User: The target is a bacterial cytoplasmic protein.

Target sequence: MEQAEKTGKKVVLFAFRGDVSCFVHVLLNAIDYREKGYEAKVVLEGEATKLVAQLAKADNPMHALFEKTKALGLFAGVCRACSHVLGSQEACVAEGMVLLDDMHGHPGMARYSEEGYSILIF

Starting binder: GESPEERYERRIEELNAEFSRFLDRFIEERRRRAAAGDYGSSGSMSRILFREIERRKERVARLKREYEEDLAQ

Here is the predicted structure of the unmutated complex.
Amino acid sequence: MEQAEKTGKKVVLFAFRGDVSCFVHVLLNAIDYREKGYEAKVVLEGEATKLVAQLAKADNPMHALFEKTKALGLFAGVCRACSHVLGSQEACVAEGMVLLDDMHGHPGMARYSEEGYSILIF
Amino acid sequence: GESPEERYERRIEELNAEFSRFLDRFIEERRRRAAAGDYGSSGSMSRILFREIERRKERVARLKREYEEDLAQ
């Protein structure tokens, strides 16, 4: 897959909602940003951490989109605290997700701001 | 030869490969339009993608029903 010349722009997409239809748009936008030369990252938070187990199933209609996003290296990780509380952590680790915890067990947004990322919340 | 489960798994893999190829073409087309300065067609591209996602859901559901029918025989 060819990639546009890098722009130096950075974006991080935080996905909170456990709605597969909403999450599909997060993944498509992350891929679109990358193809337009952005450094793009996806962070899974809250109920979205539960989607990993669903999307990991080969017969989930969106499985191939999930796998493509992983293959492109776009997942920064999942919230350690949320995935623990919601019981989704084992599935996240099984899928190779990094557990993020730099803000008291949660992935901090301010860190991304300080690194020059635009932050999008879904 | 092929068991009902093996046939189901193979057909699912085929659908996943087909959808992966669609996604590659969709992403490449968006890249081409951006390189040509065409940002006004994003709405029609969204409709194409949404339609394909719904079609994908229907095709997987059909394969699941066929698998269940195979097991009932």

Advisor: Every structure and binding effect described here is computed, and none is measured.

User: The first design changes Arg56 to Gln and Lys57 to Phe in the binder's second helix, where both old residues touch the target's Pro61. What happens?

Advisor: The pair is predicted to be strongly beneficial, and this design becomes the reference. Both new residues keep Pro61 and also reach the target's Met62. Uncharged side chains, especially an aromatic ring, probably suit this nonpolar loop patch better, though the credit cannot be divided between the edits.

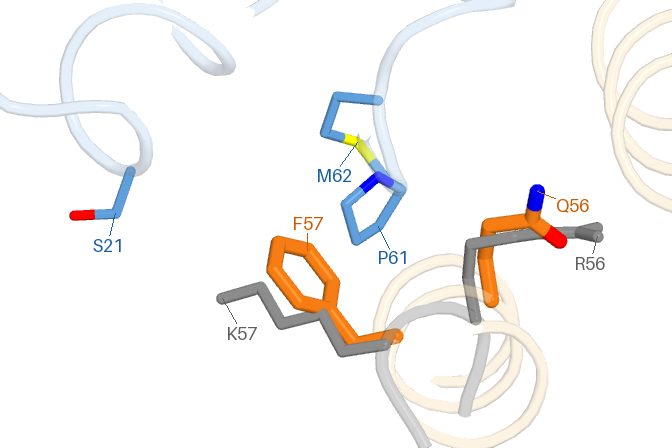
Arg56 to Gln and Lys57 to Phe near the target's Pro61 and Met62, with old side chains gray, new ones orange and target residues blue. Each close-up shows one of several predicted models, with close polar atoms joined by dashes; a bond that most other predictions lack is treated as absent in the text.

User: What about Ile53 to Thr with Phe57 to Ala? Ile53 rests on the target's Met62, and Phe57 on both Pro61 and Met62.

Advisor: Together they are predicted to be deleterious. Thr53 still touches Met62, but Ala57 keeps only Pro61. The binder's Phe19 also loses Met62 and its Gln56 loses Pro61. Thinner nonpolar cover over this loop likely outweighs a new salt bridge from binder Arg31 to target Glu35.

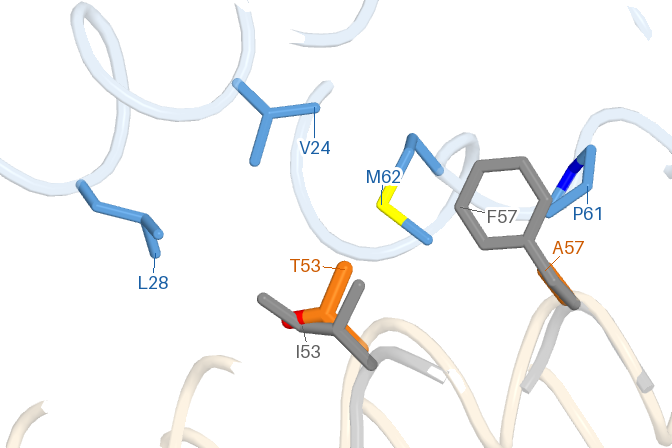
Ile53 to Thr and Phe57 to Ala, with the target's Val24, Leu28, Pro61 and Met62.

User: In the first helix, Phe19 lies against the target's Met62 and Ala64; in the second, Leu49 meets its Leu28. How do Phe19 to Asp and Leu49 to Trp fare?

Advisor: This combination is predicted to be strongly deleterious. Trp49 still touches Leu28, while Asp19 keeps only Ala64, and binder Gln56 also comes off Met62. A carboxylate is costly to bury against nonpolar groups, which makes Asp19 a plausible cause, but the tryptophan may contribute.

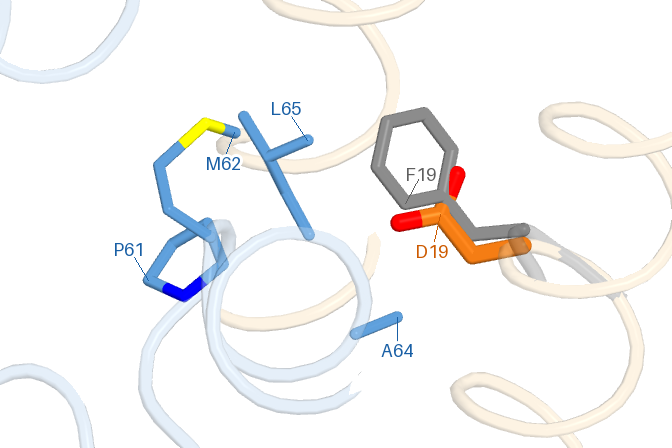
Phe19 to Asp beside the target's Pro61, Met62, Ala64 and Leu65.

User: Ile12, in the first helix, sits against the target's Ala58 and Asp59. What does Ile12 to Trp do?

Advisor: It is predicted to be highly deleterious. The binder has no reliable placement on the target, so new contacts cannot be assigned. The space beside this loop may fit isoleucine but not a bulky double ring.

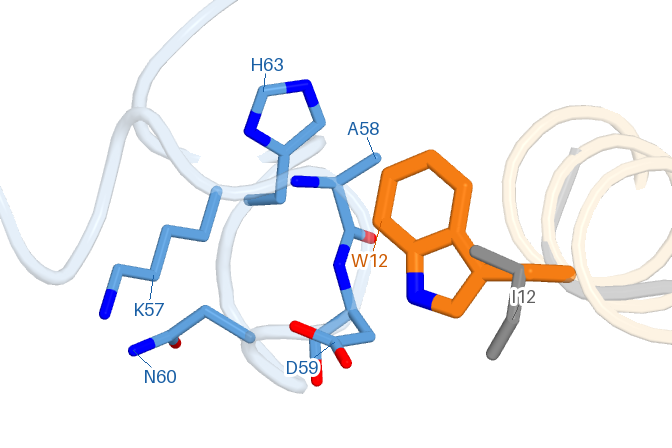
Ile12 to Trp, overlaid on the earlier design's pose, near the target's Ala58, Asp59 and Asn60.

User: And Ile53 to Ala alone, shortening a side chain that touches the target's Met62?

Advisor: Against this reference, the edit is predicted to be deleterious. Ala53 only grazes the target's Leu28 and Met62. With its present neighbours, a methyl group seems too short to fill the space between them.

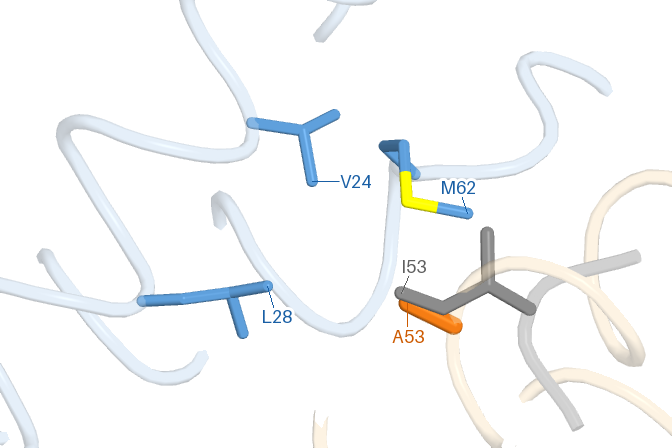
Ile53 to Ala with the target's Val24, Leu28 and Met62.

User: Late in the first helix, Arg31 touches the target's Glu2. How does Arg31 to Phe compare?

Advisor: The effect is predicted to be deleterious. Phe31 contacts the target's Ala4 instead. Glutamates lie nearby on the target, so a flexible, positive side chain probably suits this spot better than a nonpolar ring.

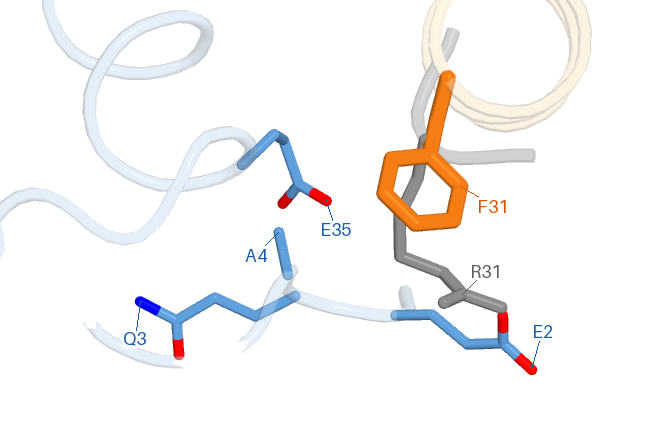
Arg31 to Phe near the target's Glu2, Gln3, Ala4 and Glu35.

User: Next come Arg30 to Leu and Leu49 to Phe. Arg30 forms a salt bridge with the target's Asp32 but lies near its positive Lys36, and Leu49 touches its Leu28.

Advisor: These edits are predicted to be beneficial, and both carry into the new reference. Leu30 rests on the target's Glu35, and Phe49 spans its Val24 and Leu28. Binder Ser20 gains a hydrogen bond to target Lys68, while binder Leu23 and Phe26 reach target Ala64 and Leu28, respectively. Relief of charge repulsion and broader nonpolar packing could each repay the lost salt bridge.

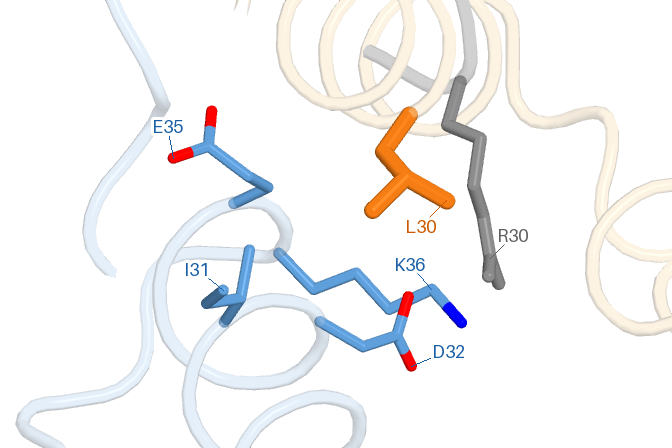
Arg30 to Leu beside the target's Asp32, Glu35 and Lys36.

User: What if that hydrogen bond to the target's Lys68 is put to the test by Ser20 to Tyr?

Advisor: The change is predicted to be neutral, so the reference keeps serine. Tyr20 lies against the target's Glu67 and Lys68, while binder Leu23 loses target Ala64. The ring's packing may roughly offset the missing hydrogen bond and contact.

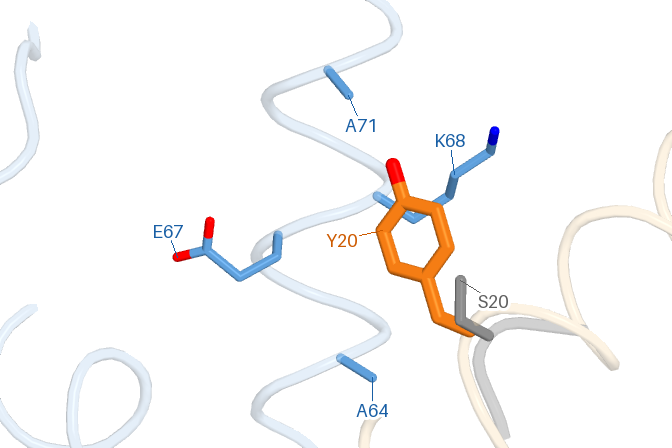
Ser20 to Tyr with the target's Ala64, Glu67 and Lys68.

User: Ala34 touches the target's Lys36 from the first helix, and Phe49 covers its Val24 and Leu28. What follows from Ala34 to Ile with Phe49 to Arg?

Advisor: The result is predicted to be strongly deleterious. Ile34 keeps Lys36 and adds the target's Ala4, but Arg49 finds no stable partner. Binder Phe19, Phe26 and Tyr39 lose contacts, though Gln56 and Phe57 gain some. Putting a charge on a hydrophobic patch is the likelier problem, although neither edit is isolated.

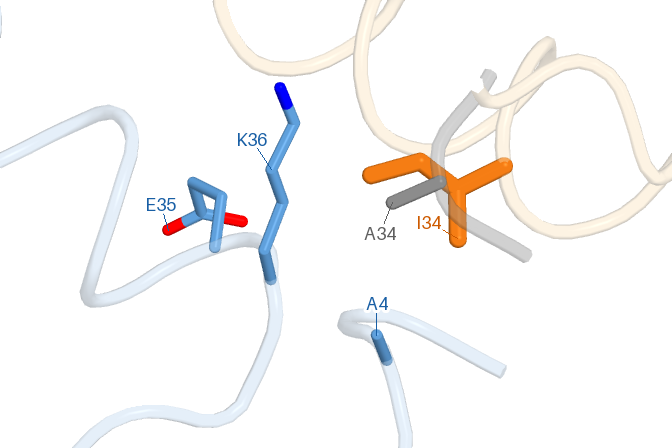
Ala34 to Ile near the target's Ala4, Glu35 and Lys36.

User: Consider Ile12 to Lys with Ile27 to Tyr. Ile12 meets the target's Ala58 and Asp59, and Ile27 nestles among its Ile31, Glu35 and Lys68.

Advisor: Predicted to be severely deleterious, this pair leaves the binder's position uncertain. Either edit could be responsible. Both isoleucines may occupy snug sites that accept longer side chains poorly, which would fit the earlier result with Trp12.

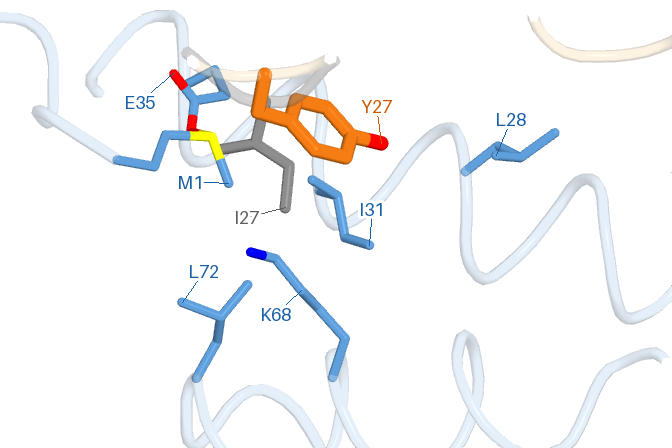
Ile27 to Tyr among the target's Leu28, Ile31, Glu35 and Lys68.

User: Ile53 to Ala comes up again, now alongside the binder's Leu30 and Phe49. Ile53 still touches the target's Met62. What is the outcome here?

Advisor: This time it is predicted to be beneficial, and Ala53 joins the reference. The alanine now sits against Met62, while binder Phe26 and Arg31 lose target Leu28 and Glu2, respectively. Those contacts do not explain the gain. Perhaps the larger Phe49, one helical turn away, makes a small neighbour preferable.

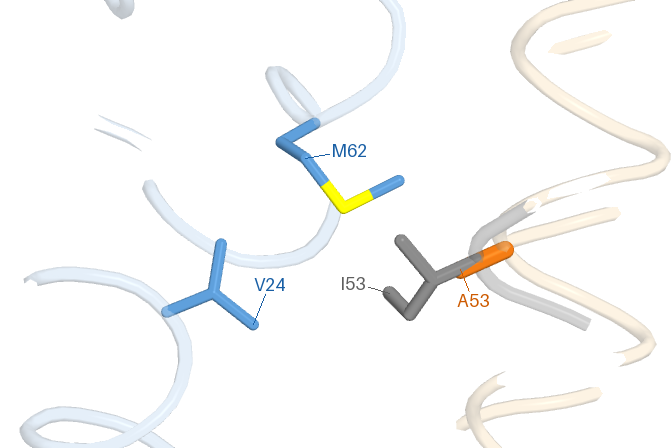
Ile53 to Ala beside the target's Val24 and Met62.

User: Tyr39, in the binder's loop, touches the target's Lys36. Phe50, in the second helix, touches its Val24, His25 and Leu28. What about Tyr39 to Thr with Phe50 to Tyr?

Advisor: Overall this is predicted to be neutral, and neither edit is kept. Thr39 only brushes Lys36, and Tyr50 trades the packing for a hydrogen bond to His25. Gains and losses may cancel, or both positions may matter little.

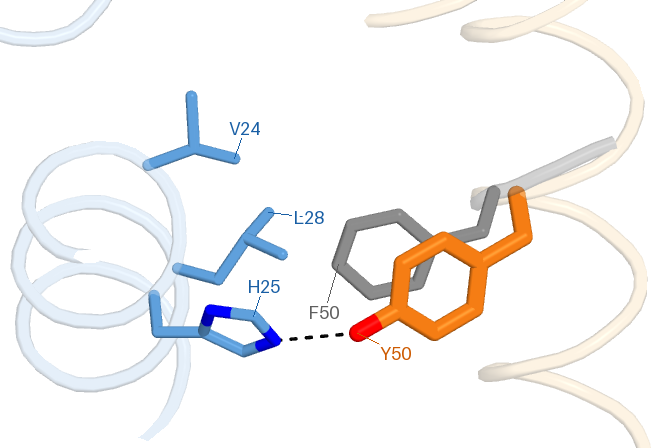
Phe50 to Tyr with the target's Val24, His25 and Leu28.

User: How about Phe19 to Trp and Leu23 to Trp? Phe19 contacts the target's Met62 and Ala64, and Leu23 its Ala64, Leu65 and Lys68.

Advisor: They are predicted to be highly deleterious, and no dependable binding arrangement emerges. These positions lie one turn apart in the middle of the interface, where two tryptophans probably crowd the target's helix. Their separate effects are unknown.

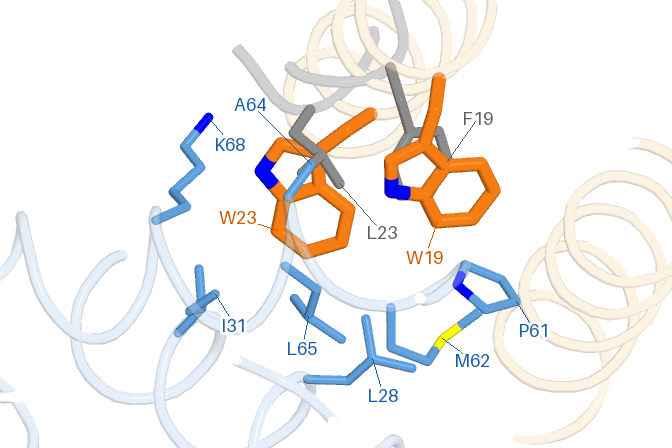
Phe19 to Trp and Leu23 to Trp near the target's Met62, Ala64, Leu65 and Lys68.

User: Phe50 to Ser removes the ring that meets the target's Val24, His25 and Leu28. How does that come out?

Advisor: It is predicted to be neutral, leaving the reference unchanged. Ser50 makes no lasting contact with the target, so the ring apparently adds little, perhaps because binder Phe49 already covers Val24 and Leu28. A contact can be present without being important.

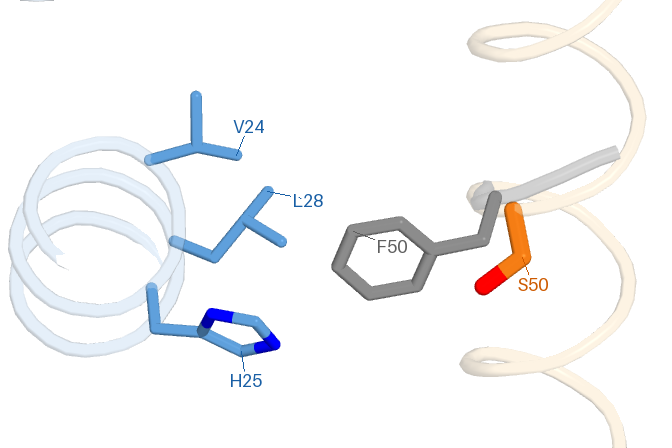
Phe50 to Ser near the target's Val24, His25 and Leu28.

User: Another design pairs Ala34 to Glu with Phe50 to Tyr. Ala34 touches the target's Lys36, and Phe50 its Val24, His25 and Leu28.

Advisor: This pairing is predicted to be deleterious. Glu34 touches Lys36 without forming a salt bridge, and Tyr50 holds no consistent contact. Binder Leu30, Arg31 and Tyr39 lose target Glu35, Gln3 and Lys36, respectively. Since position 50 tolerates other edits, the glutamate may be unsettling this end of the interface.

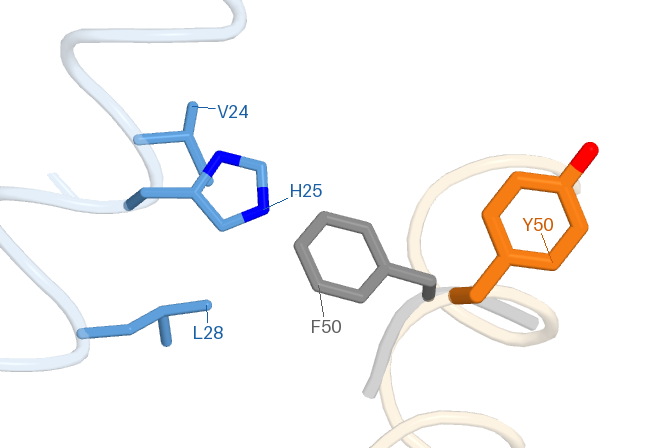
Phe50 to Tyr alongside the target's Val24, His25 and Leu28.

User: Does Tyr39 to Trp matter, where the tyrosine leans on the target's Lys36?

Advisor: The swap is predicted to be neutral, and tyrosine stays. Trp39 makes the same contact. This loop position probably has room for either ring but gains nothing from the larger one.

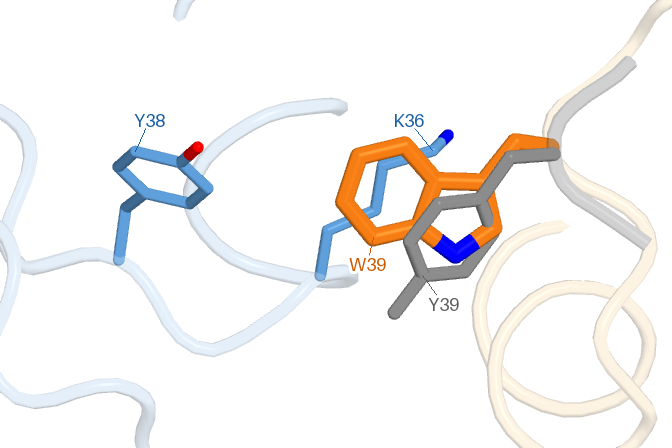
Tyr39 to Trp with the target's Lys36 and Tyr38.

User: What of Leu23 to Arg with Arg31 to Gln? Leu23 touches the target's Ala64, Leu65 and Lys68. Arg31 touches its Gln3 and forms a salt bridge with Glu35, though close to the positive Arg34.

Advisor: The two are predicted to be strongly deleterious, and the binder cannot be placed with confidence. Arginine would bring a positive charge into a largely nonpolar site beside Lys68, while glutamine would give up the salt bridge. Either or both could account for the result.

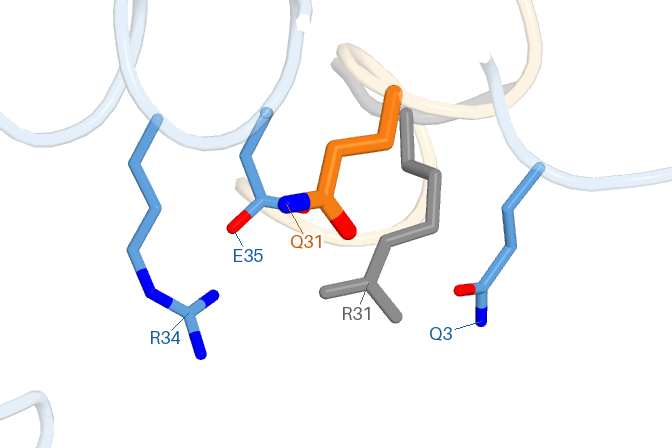
Arg31 to Gln, overlaid on the earlier design's pose, near the target's Gln3, Arg34 and Glu35.

User: Which design is best overall, and what does this target want from a binder?

Advisor: The best is the reference carrying Arg30 to Leu, Leu49 to Phe, Ile53 to Ala, Arg56 to Gln and Lys57 to Phe. It is predicted to bind far better than the start, with a confidently modelled interface.

Final binder: GESPEERYERRIEELNAEFSRFLDRFIEELRRRAAAGDYGSSGSMSRIFFREAERQFERVARLKREYEEDLAQ

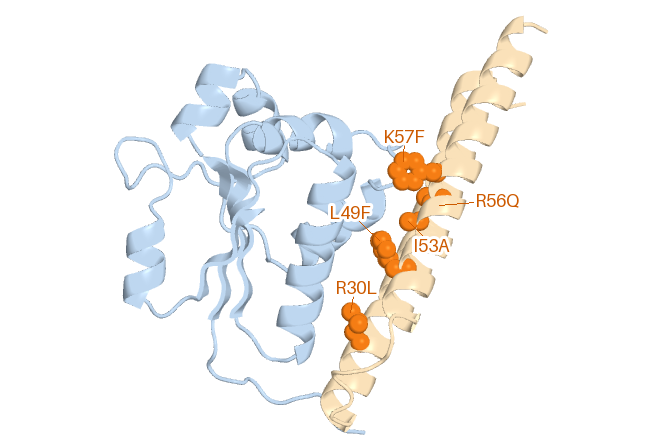
The whole final complex, with the target pale blue, the binder pale orange and the side chains that differ from the start as orange spheres.

The predictions favor a closely fitted nonpolar face. On the first helix, Ile12 meets the target's Ala58 and Asp59, while Phe19, Leu23 and Ile27 run from its Met62 past Leu65 to Ile31. On the second, Phe49 covers the target's Val24 and Leu28, and Gln56 and Phe57 cover its Pro61 and Met62. Alanine is favored at binder position 53 only once Leu30 and Phe49 are present.

Around this face, the predictions favor uncharged Leu30 and positive Arg31, both beside the target's Glu35. Binder Tyr8, Asn16 and Asp24 make polar contacts with target Asp59, the Ala58 backbone and Lys68, respectively, though no edit tests them. Binder positions 20, 39 and 50 tolerate some change without gain.

The predictions disfavor tryptophan at binder position 12 and phenylalanine at 31. From paired edits, where blame is less certain, they also argue against charges at 12, 19, 23 or 49, larger side chains at 19, 23, 27 or 34, and shrinking Phe57.